# Fitting a nanobody to the loops of a bacterial DUF4326 protein

A site built largely from loops poses an awkward chemical problem when its aromatic side chains lie among charged ones. A binder has to cover the greasy groups while leaving each nearby charge either a partner or access to water. The target here, a bacterial DUF4326 domain-containing protein, presented such a surface to a nanobody (VHH).

Target sequence: MNNVLILYPKLFNCYSKFSRKVLKITSSLGAATLVYPDDPNGLIEKFCEESSGKMTNKEFPNWTPDDITHAIIFDDGEEFIEETERLKESKKPLRLIGICITRVINIKTETEYQSEKSTPIYEYIGRGSYWGNPYSMFEEGEDREEVIRKYKYDFDFEKFPNKEKSEVYKLAGKRLGCFCKPQACHGDVLADFLNSWDDGK

Starting nanobody: EVQLVESGGGLVQPGGSLRLSCAASDYTFSIIEVGWYRQAPGKGREFVAAIFLFGGTEYADSVKGRFTISRDNSKNTVYLQMNSLRAEDTAVYYCAALRADDEYKIYWGQGTQVTVSS

Predicted complex (target, then binder):
């Protein structure tokens, strides 16, 4: 009986990469049960639906190494450190799949990022920056949702006047600094796009 | 609450200069952007200039090369230096600020009158 634990971060939302990696790893197992404490984006459920009955899904919030035969972790280097170490100690077969997760952060609370506008791991995206939202609630008389919607439209349809959409890939895996979080902001447009993007790896 | 106090308006001849000031209680990370806007009689309020958290600036096309926005952190004050003034610059000038705790909420000053007339 093959019980395959799958862990992936909520921010990871790329089904094509998910399905490619899981299929490749599980191809020799035949029928198996996919076990998970959470399926925040429905990726596991969708994979099981497309498996023509080969894979079943089982939500198991309180799993232990004794409940599983194999583990797959989509690893951003941050979220599943404790689980990874527990599984290594149990000597269960474990596959770590490296992923890049782009996160919007509030630099008022994460103060280590306040001194620089751009580093290999960080980009300031607030007003006045290269990726800042040009729409102002004053001129539009609009609320937060409307100015973010306008930003999303310009990004989705390549309407930014001084940059190409393809430049966004330079932000992949970075922390994007703003003052909005935990409220919605334009940085969510960039992060959601990048976290659903299949990097082909 | 951020309080904005404008000063420096007045009457000036064409080609003259004025320096507007906007004093605020806090220009640290609590304020992301300070801008100047203006409103002429019978017209809508229009953007003039802005200075951002890390010192970048932006200007309306109609004032580029003539107006300079700057900040003095020791005095918690933003300035608008207006040179080569023209009749069409006549307006009430407003200081506006965006705060870090709600970067979509605009705080306005009361306005200061600038009149360019011979």
């Amino acid at each position: 009986m093959n019980n395959v634990l799958i862990l992936y971060p909520k921010l990871f939302n790329c089904y094509s990469k998910f399905s490619r990696k899981v299929l490749k790893i599980t191809s020799s197992l035949g029928a198996a049960t996919l076990v998970y404490p959470d399926d925040p984006n429905g990726l596991i459920e969708k994979f099981c639906e497309e498996s023509s009955g080969k894979m079943t899904n089982k939500e198991f919030p309180n799993w232990t190494p004794d409940d599983i035969t194999h583990a797959i972790i989509f690893d951003d280097g941050e979220e599943f450190i404790e689980e990874t170490e527990r599984l290594k100690e149990s000597k269960k077969p474990l596959r770590l799949i490296g992923i890049c997760i782009t996160r919007v952060i509030n630099i008022k609370t994460e103060t280590e990022y306040q001194s620089e506008k751009s580093t290999p791991i960080y980009e300031y995206i607030g007003r006045g920056s290269y990726w800042g939202n040009p729409y102002s609630m004053f001129e539009e008389g609009e609320d937060r949702e409307e100015v973010i919607r306008k930003y999303k439209y310009d990004f989705d349809f390549e309407k930014f006047p001084n940059k190409e959409k393809s430049e966004v890939y330079k932000l992949a895996g970075k922390r994007l600094g703003c003052f909005c979080k935990p409220q919605a902001c334009h940085g969510d447009v960039l992060a959601d796009f990048l976290n659903s993007w299949d990097d082909g790896k | 609450e951020v309080q904005l106090v404008e000063s420096g308006g007045g009457l000036v001849q064409p080609g003259g200069s004025l320096r507007l000031s906007c004093a605020a209680s806090d220009y640290t990370f609590s304020i992301i952007e300070v801008g100047w806007y203006r409103q002429a009689p019978g017209k809508g309020r229009e953007f003039v200039a802005a200075i951002f958290l890390f010192g970048g600036t932006e200007y309306a096309d109609s004032v580029k090369g003539r107006f300079t926005i700057s900040r003095d952190n020791s005095k918690n004050t933003v300035y608008l230096q207006m040179n080569s003034l023209r009749a069409e610059d006549t307006a009430v000038y407003y200081c506006a600020a965006l705060r870090a705790d709600d970067e979509y909420k605009i705080y306005w000053g009361q306005g200061t009158q600038v009149t360019v007339s011979s």

All structures and changes in binding were computed, and none was measured at the bench. Residues are numbered sequentially along each chain, without an antibody numbering scheme.

In the starting model, binder F29, I32, L53 and A100 gathered around target F179, while binder Y37, I106 and W108 met target F138. Binder E33 formed a salt bridge with target R127. Each step applied a set of swaps to the incumbent, the best design up to that point.

## CDR3 beside target F179 and M137

Step 1 made the swaps A100I/E103L/Y104L. Binder A100 had rested on target F179, Y104 had lain against target M137 and C180, and E103 had no regular partner. Predicted binding was weaker, and the swaps were dropped. The variant could not be placed reliably on the target, so no contacts were available to explain the loss.

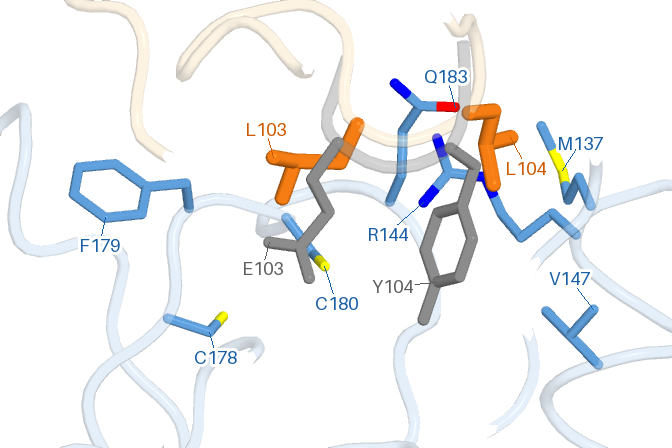
Y104L and E103L near target M137, F179 and C180, overlaid on the earlier pose, with old side chains in gray, new ones in orange and target residues in blue. Only one of the repeated predictions is pictured each time, with dashes for its possible hydrogen bonds; the text follows the consensus of the predictions, so the two can differ.

Step 2, A100L/Y104M, again replaced the alanine on target F179 and the tyrosine on target M137 and C180. It came out behind in the prediction, with an uncertain binding geometry. Both steps had enlarged A100, which may have little room, but both had also removed the tyrosine.

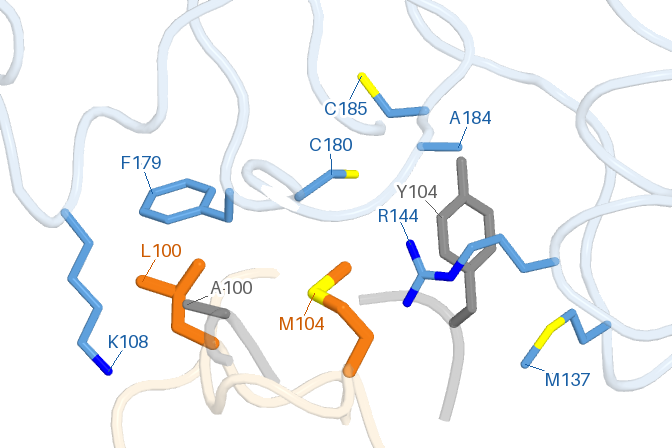
Y104M and A100L overlaid on the earlier pose, near target M137, F179 and C180.

## CDR1 and CDR2 around target Y124 and R127

Step 3 introduced E33D/L53E, shortening the CDR1 acid paired with target R127 and replacing the CDR2 leucine on target F179. Predicted binding was greatly reduced, and no dependable pose emerged. Aspartate has one methylene less than glutamate and may have fallen short of the arginine. A carboxylate beside a phenyl ring would also give up water for little return.

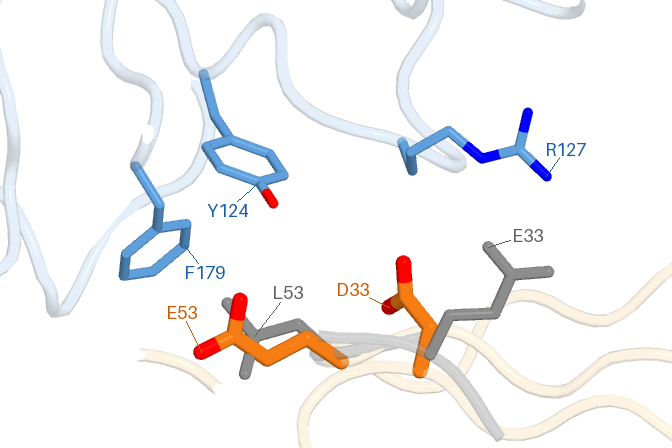
E33D and L53E overlaid on the earlier pose, with target Y124, R127 and F179.

In step 4, F52S/F54D/A100L, the swaps fell on the ring covering target R127 and G128, the ring against target K117 and Y124, and the alanine on target F179. The variant finished far behind in the prediction and had no clear placement. Small polar groups probably could not replace the broad CDR2 rings, although A100L may have contributed.

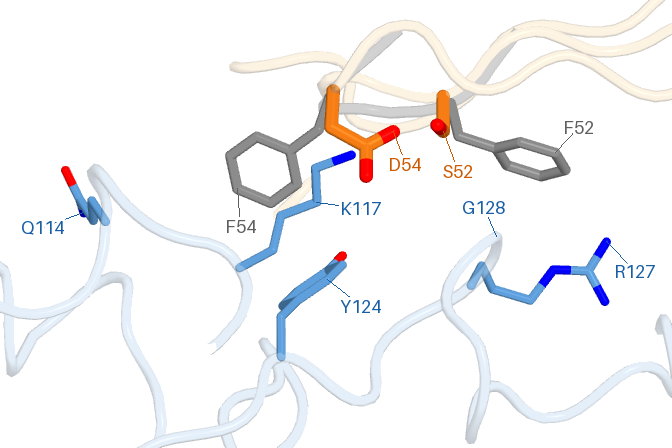
F54D and F52S overlaid on the earlier pose, with target K117, Y124, R127 and G128.

Step 5 tried F29L/E33D in CDR1, where F29 had touched target I107, Q114 and F179 and E33 had paired with target R127. Predicted binding was much weaker. The pose was unresolved, but both swaps reduced side-chain size, so lost reach was a plausible cause.

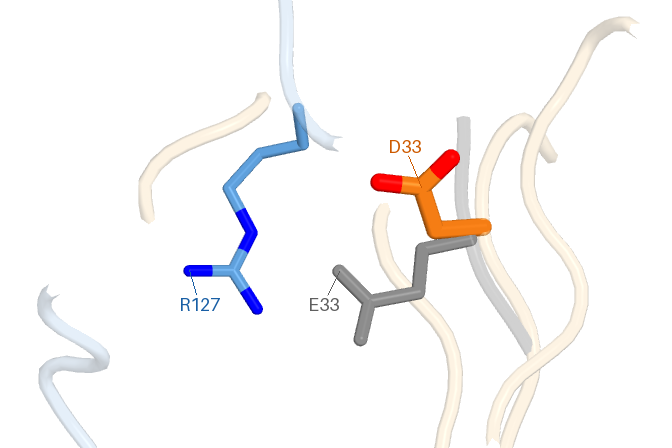
E33D beside target R127, overlaid on the earlier pose.

Step 6, I32L/L53N, altered binder residues that both leaned on target F179. Predicted binding was reduced, leaving the starting design as the incumbent. No trustworthy contacts could be read, though a shifted branch at 32 or a polar amide at 53 might have fitted the ring less well.

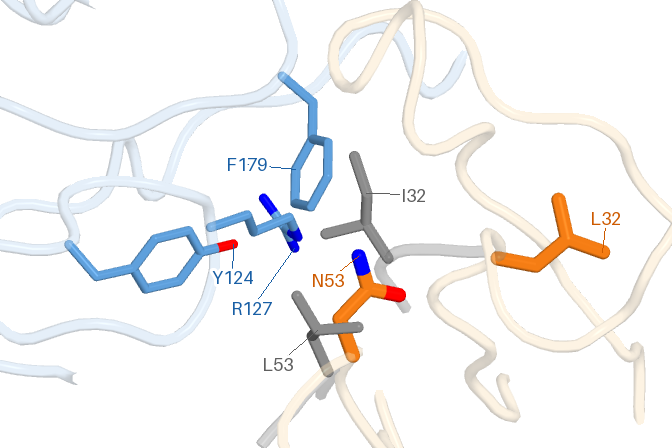
L53N and I32L with target Y124, R127 and F179.

Step 7 paired a CDR2 swap with one in CDR3, L53F/I106P. The leucine had touched target F179, and the isoleucine target F138. Predicted binding was much stronger, and this variant became the incumbent. Binder F53 kept the F179 contact and reached target Q114 and Y124, while P106 covered target M137 as well as F138. Elsewhere, binder F54 gained target E116, and binder E103 made a main-chain hydrogen bond with target F179. The larger ring probably filled space that leucine had left open, and proline may have stiffened CDR3 in a useful shape. Their contributions could not be separated.

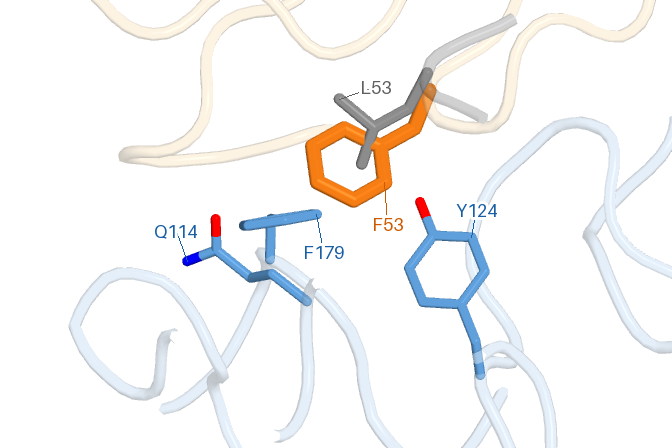
L53F with target Q114, Y124 and F179.

Step 8 applied V34M/F52Y/P106I. Binder V34 had no lasting target contact, F52 lay over target R127 and G128, and P106 over target M137 and F138. The prediction put this variant far behind the incumbent. Y52 kept the same partners and M34 gained none, but I106 lacked the M137 contact. Despite a new backbone hydrogen bond from binder Y104 to target M137, packing thinned: binder F53 left target Y124, and binder A96 and L98 left target F138. Removing the proline may have loosened the fit, though the added hydroxyl at 52 could also have been costly.

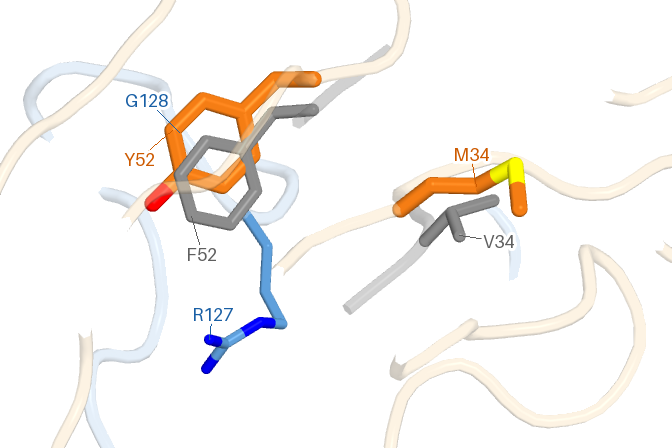
F52Y and V34M with target R127 and G128.

## The loops from target G128 to R144

Step 9 was S30I/G56T/Y104Q. Binder S30 and G56 had no consistent partners. Y104 by now lay among target M137, R144, V147, I148, C180 and C185 and hydrogen-bonded to target H186. Predicted binding improved, and all three swaps were carried forward. I30 joined the cluster on target F179, and T56 hydrogen-bonded to the backbone of target G128, while Q104 only grazed the surface. Binder E103 took over from D102 in a salt bridge with target R144 and lost its hydrogen bonds to target F179. Either the gains outweighed the loss of the tyrosine, or its extensive contacts had been worth less than they appeared.

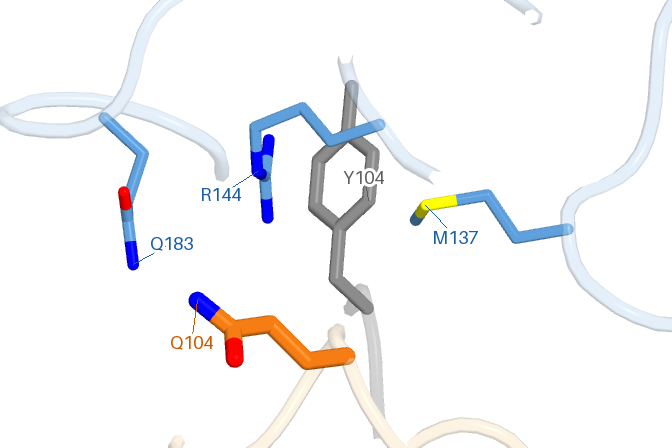
Y104Q near target M137, R144 and Q183, with the old binder overlaid on the new pose.

Step 10 made E33D/F54W. The glutamate had paired with target R127 and touched target F138, and the phenylalanine had lain along target Q114 to K117 and Y124. Predicted binding dropped sharply. W54 kept the same neighbors, whereas D33 still touched R127 but no longer formed the salt bridge, and binder I30 lost target F179. Every variant containing E33D had fared very poorly, which suggested that glutamate's length mattered, although that swap was never made alone.

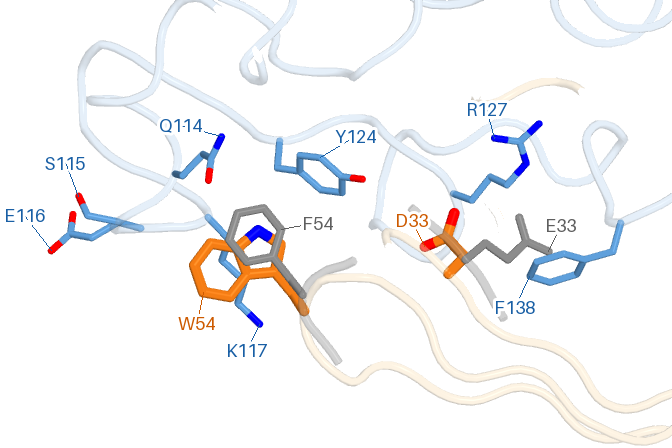
F54W and E33D with target Q114 to K117, Y124, R127 and F138.

Step 11, F52T/F53I, exchanged the rings on target R127 and G128 and on target Q114, Y124 and F179 for beta-branched residues. The result was far weaker predicted binding, with no settled pose. These shorter side chains presumably could not span the surface that the flat rings had covered.

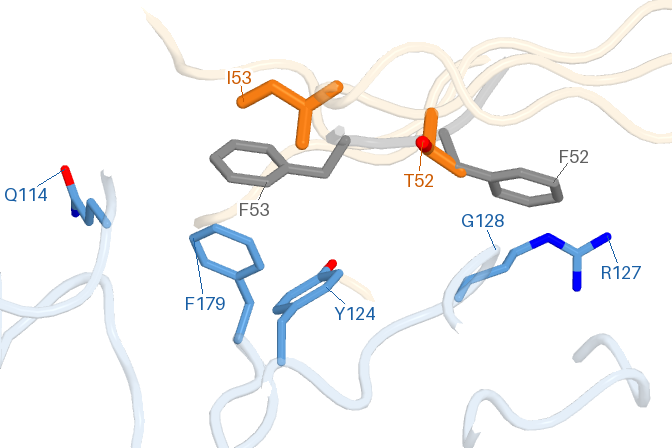
F53I and F52T with target Q114, Y124, R127, G128 and F179.

Step 12 introduced V34M/L98M. Binder V34 still lacked a regular partner, and L98 in CDR3 touched target F138. The variant came out ahead in the prediction and became the incumbent. M98 reached both target M137 and F138, while M34 made no persistent contact. Binder W108 settled against target F138, the backbone of binder D102 hydrogen-bonded to target Q183, and binder Q104 bonded to the backbone of target F179. Binder E103 gave up its salt bridge. The longer, flexible side chain at 98 offered the most direct explanation, but an indirect effect of M34 remained possible.

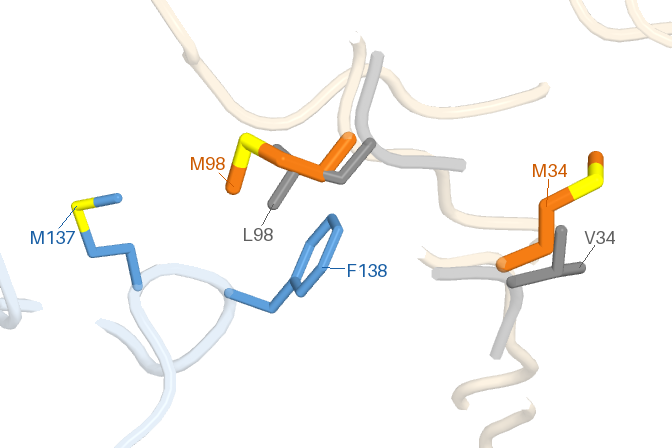
L98M and V34M with target M137 and F138.

In step 13, E58K/Q104G, the old glutamate had only brushed target R127, while the glutamine had lain against target F179 and bonded to its backbone. Predicted binding was reduced. K58 skimmed target P134, G104 made only glancing contacts, and the bond from binder D102 to target Q183 disappeared. Glycine removed the side-chain amide and may also have made CDR3 too mobile, though the charge reversal could have shared the cost.

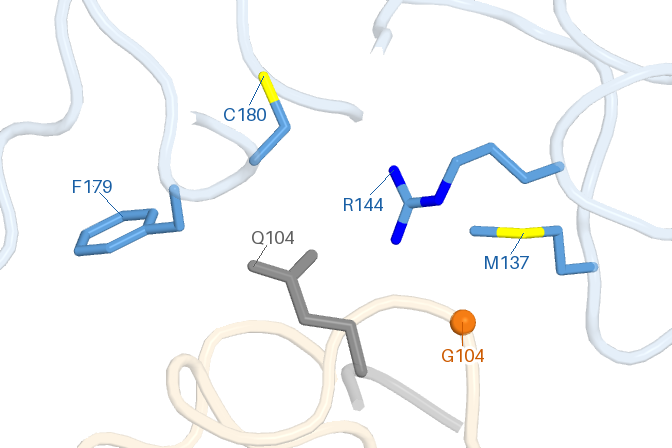
Q104G with target M137, R144, F179 and C180.

## The target's M137 and F138 patch and its neighbors

Step 14 tried I32N/T56H/P106N. Binder I32 had touched target F179, T56 had bonded to the backbone of target G128, and P106 had covered target M137 and F138. Predicted binding was greatly weakened. N32 found a hydrogen bond to target Y124 but left F179, H56 touched G128 without bonding to it, and N106 kept only F138. Binder F53 and F54 also lost some packing. The new polar contact apparently could not repay these losses.

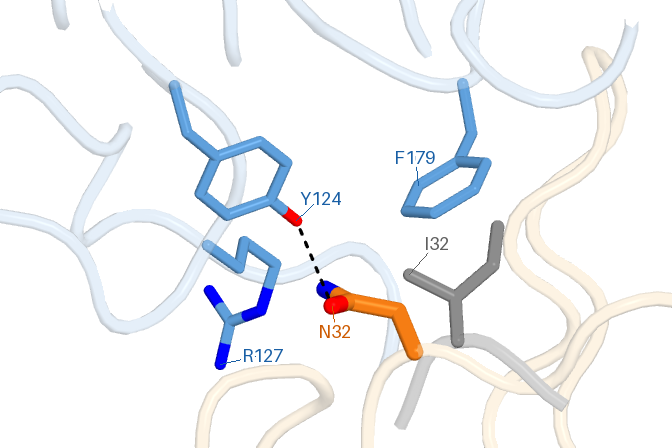
I32N with target Y124, R127 and F179.

Step 15, E33V/E58D/P106R, replaced the acid paired with target R127, the acid that brushed it, and the proline on target M137 and F138. It fell far behind in the prediction. The nanobody shifted on the target, V33 retained only target F138, and D58 had no stable partner. R106 formed a salt bridge with target E142 and bonded to the backbone of target F138 and E139, but it also sat near target R127. Bringing a positive charge toward that arginine while removing its counter-charge probably outweighed the new bonds.

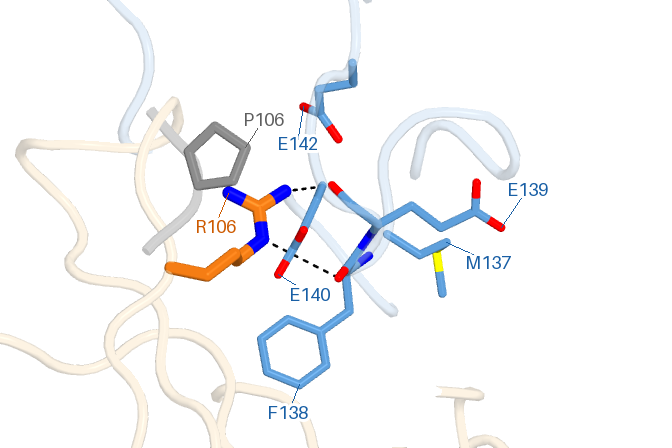
P106R with target M137, F138, E139, E140 and E142.

Step 16 made E33R/F53E/Q104N, changing the partner of target R127, the ring against target Q114, Y124 and F179, and the amide bonded to the F179 backbone. Predicted binding was much reduced, and the complex could not be modelled with confidence. Repulsion between arginines and an acid placed among aromatic rings were both likely penalties.

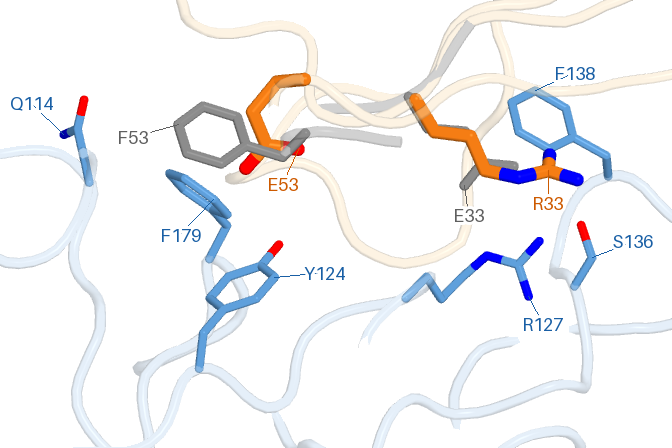
F53E and E33R overlaid on the earlier pose, with target Y124, R127, F138 and F179.

Step 17, M98L/P106V, kept hydrophobic side chains at binder positions that had each touched target M137 and F138. Predicted binding was weaker, so the incumbent stayed. Both new residues held F138 but lost M137, and binder Q104 lost its hydrogen bond to the target backbone. Hydrophobic character alone seemed insufficient here without a shape that also reached M137.

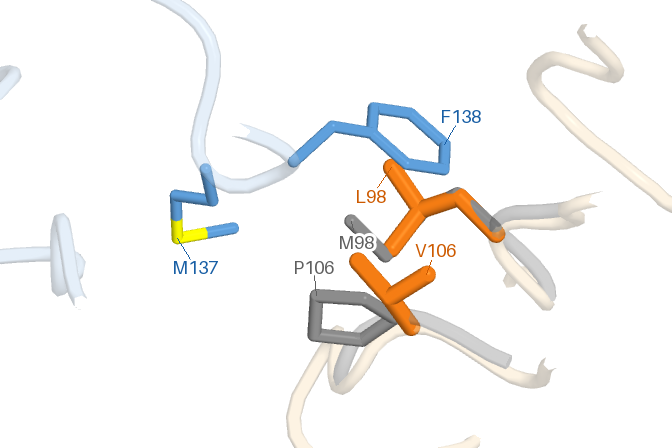
P106V and M98L with target M137 and F138.

## The whole interface

The best design was the one made in step 12, carrying S30I/V34M/L53F/G56T/L98M/Y104Q/I106P. Its predicted binding was much stronger than that of the starting nanobody, and its interface was modelled with confidence.

Final nanobody: EVQLVESGGGLVQPGGSLRLSCAASDYTFIIIEMGWYRQAPGKGREFVAAIFFFGTTEYADSVKGRFTISRDNSKNTVYLQMNSLRAEDTAVYYCAAMRADDEQKPYWGQGTQVTVSS

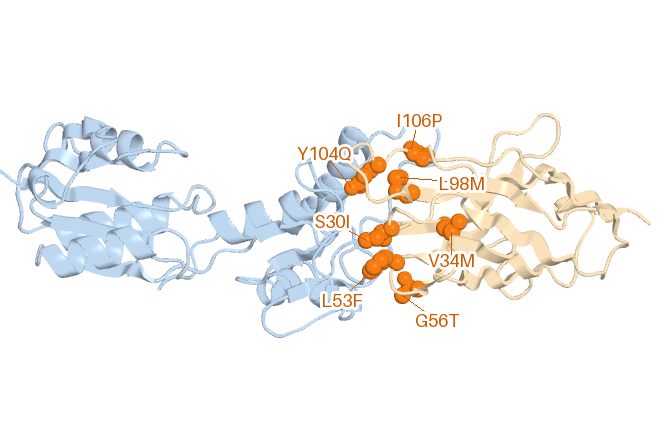
The final complex, with the target in pale blue, the binder in pale orange and the side chains that differ from the start as orange spheres.

The predictions favored a binder that covered both of the target's hydrophobic patches. Around target F179, that meant aliphatic I30 and I32, a small A100 and aromatic F53, with the neighboring binder rings F52 and F54 extending the cover toward target R127 and K117. At target M137 and F138, they favored M98 and P106, which reached both residues, with binder Y37, A96 and W108 also on F138. The favored polar groups had specific partners: a full-length glutamate at 33 for target R127, and T56 and Q104 for the target backbone.

Because the swaps came in groups, these preferences remained inferences. The predictions disfavored designs that shortened, removed or reversed the acid at 33, put small or charged residues in place of the CDR2 rings, enlarged A100, or gave up the reach of positions 98 and 106 to target M137.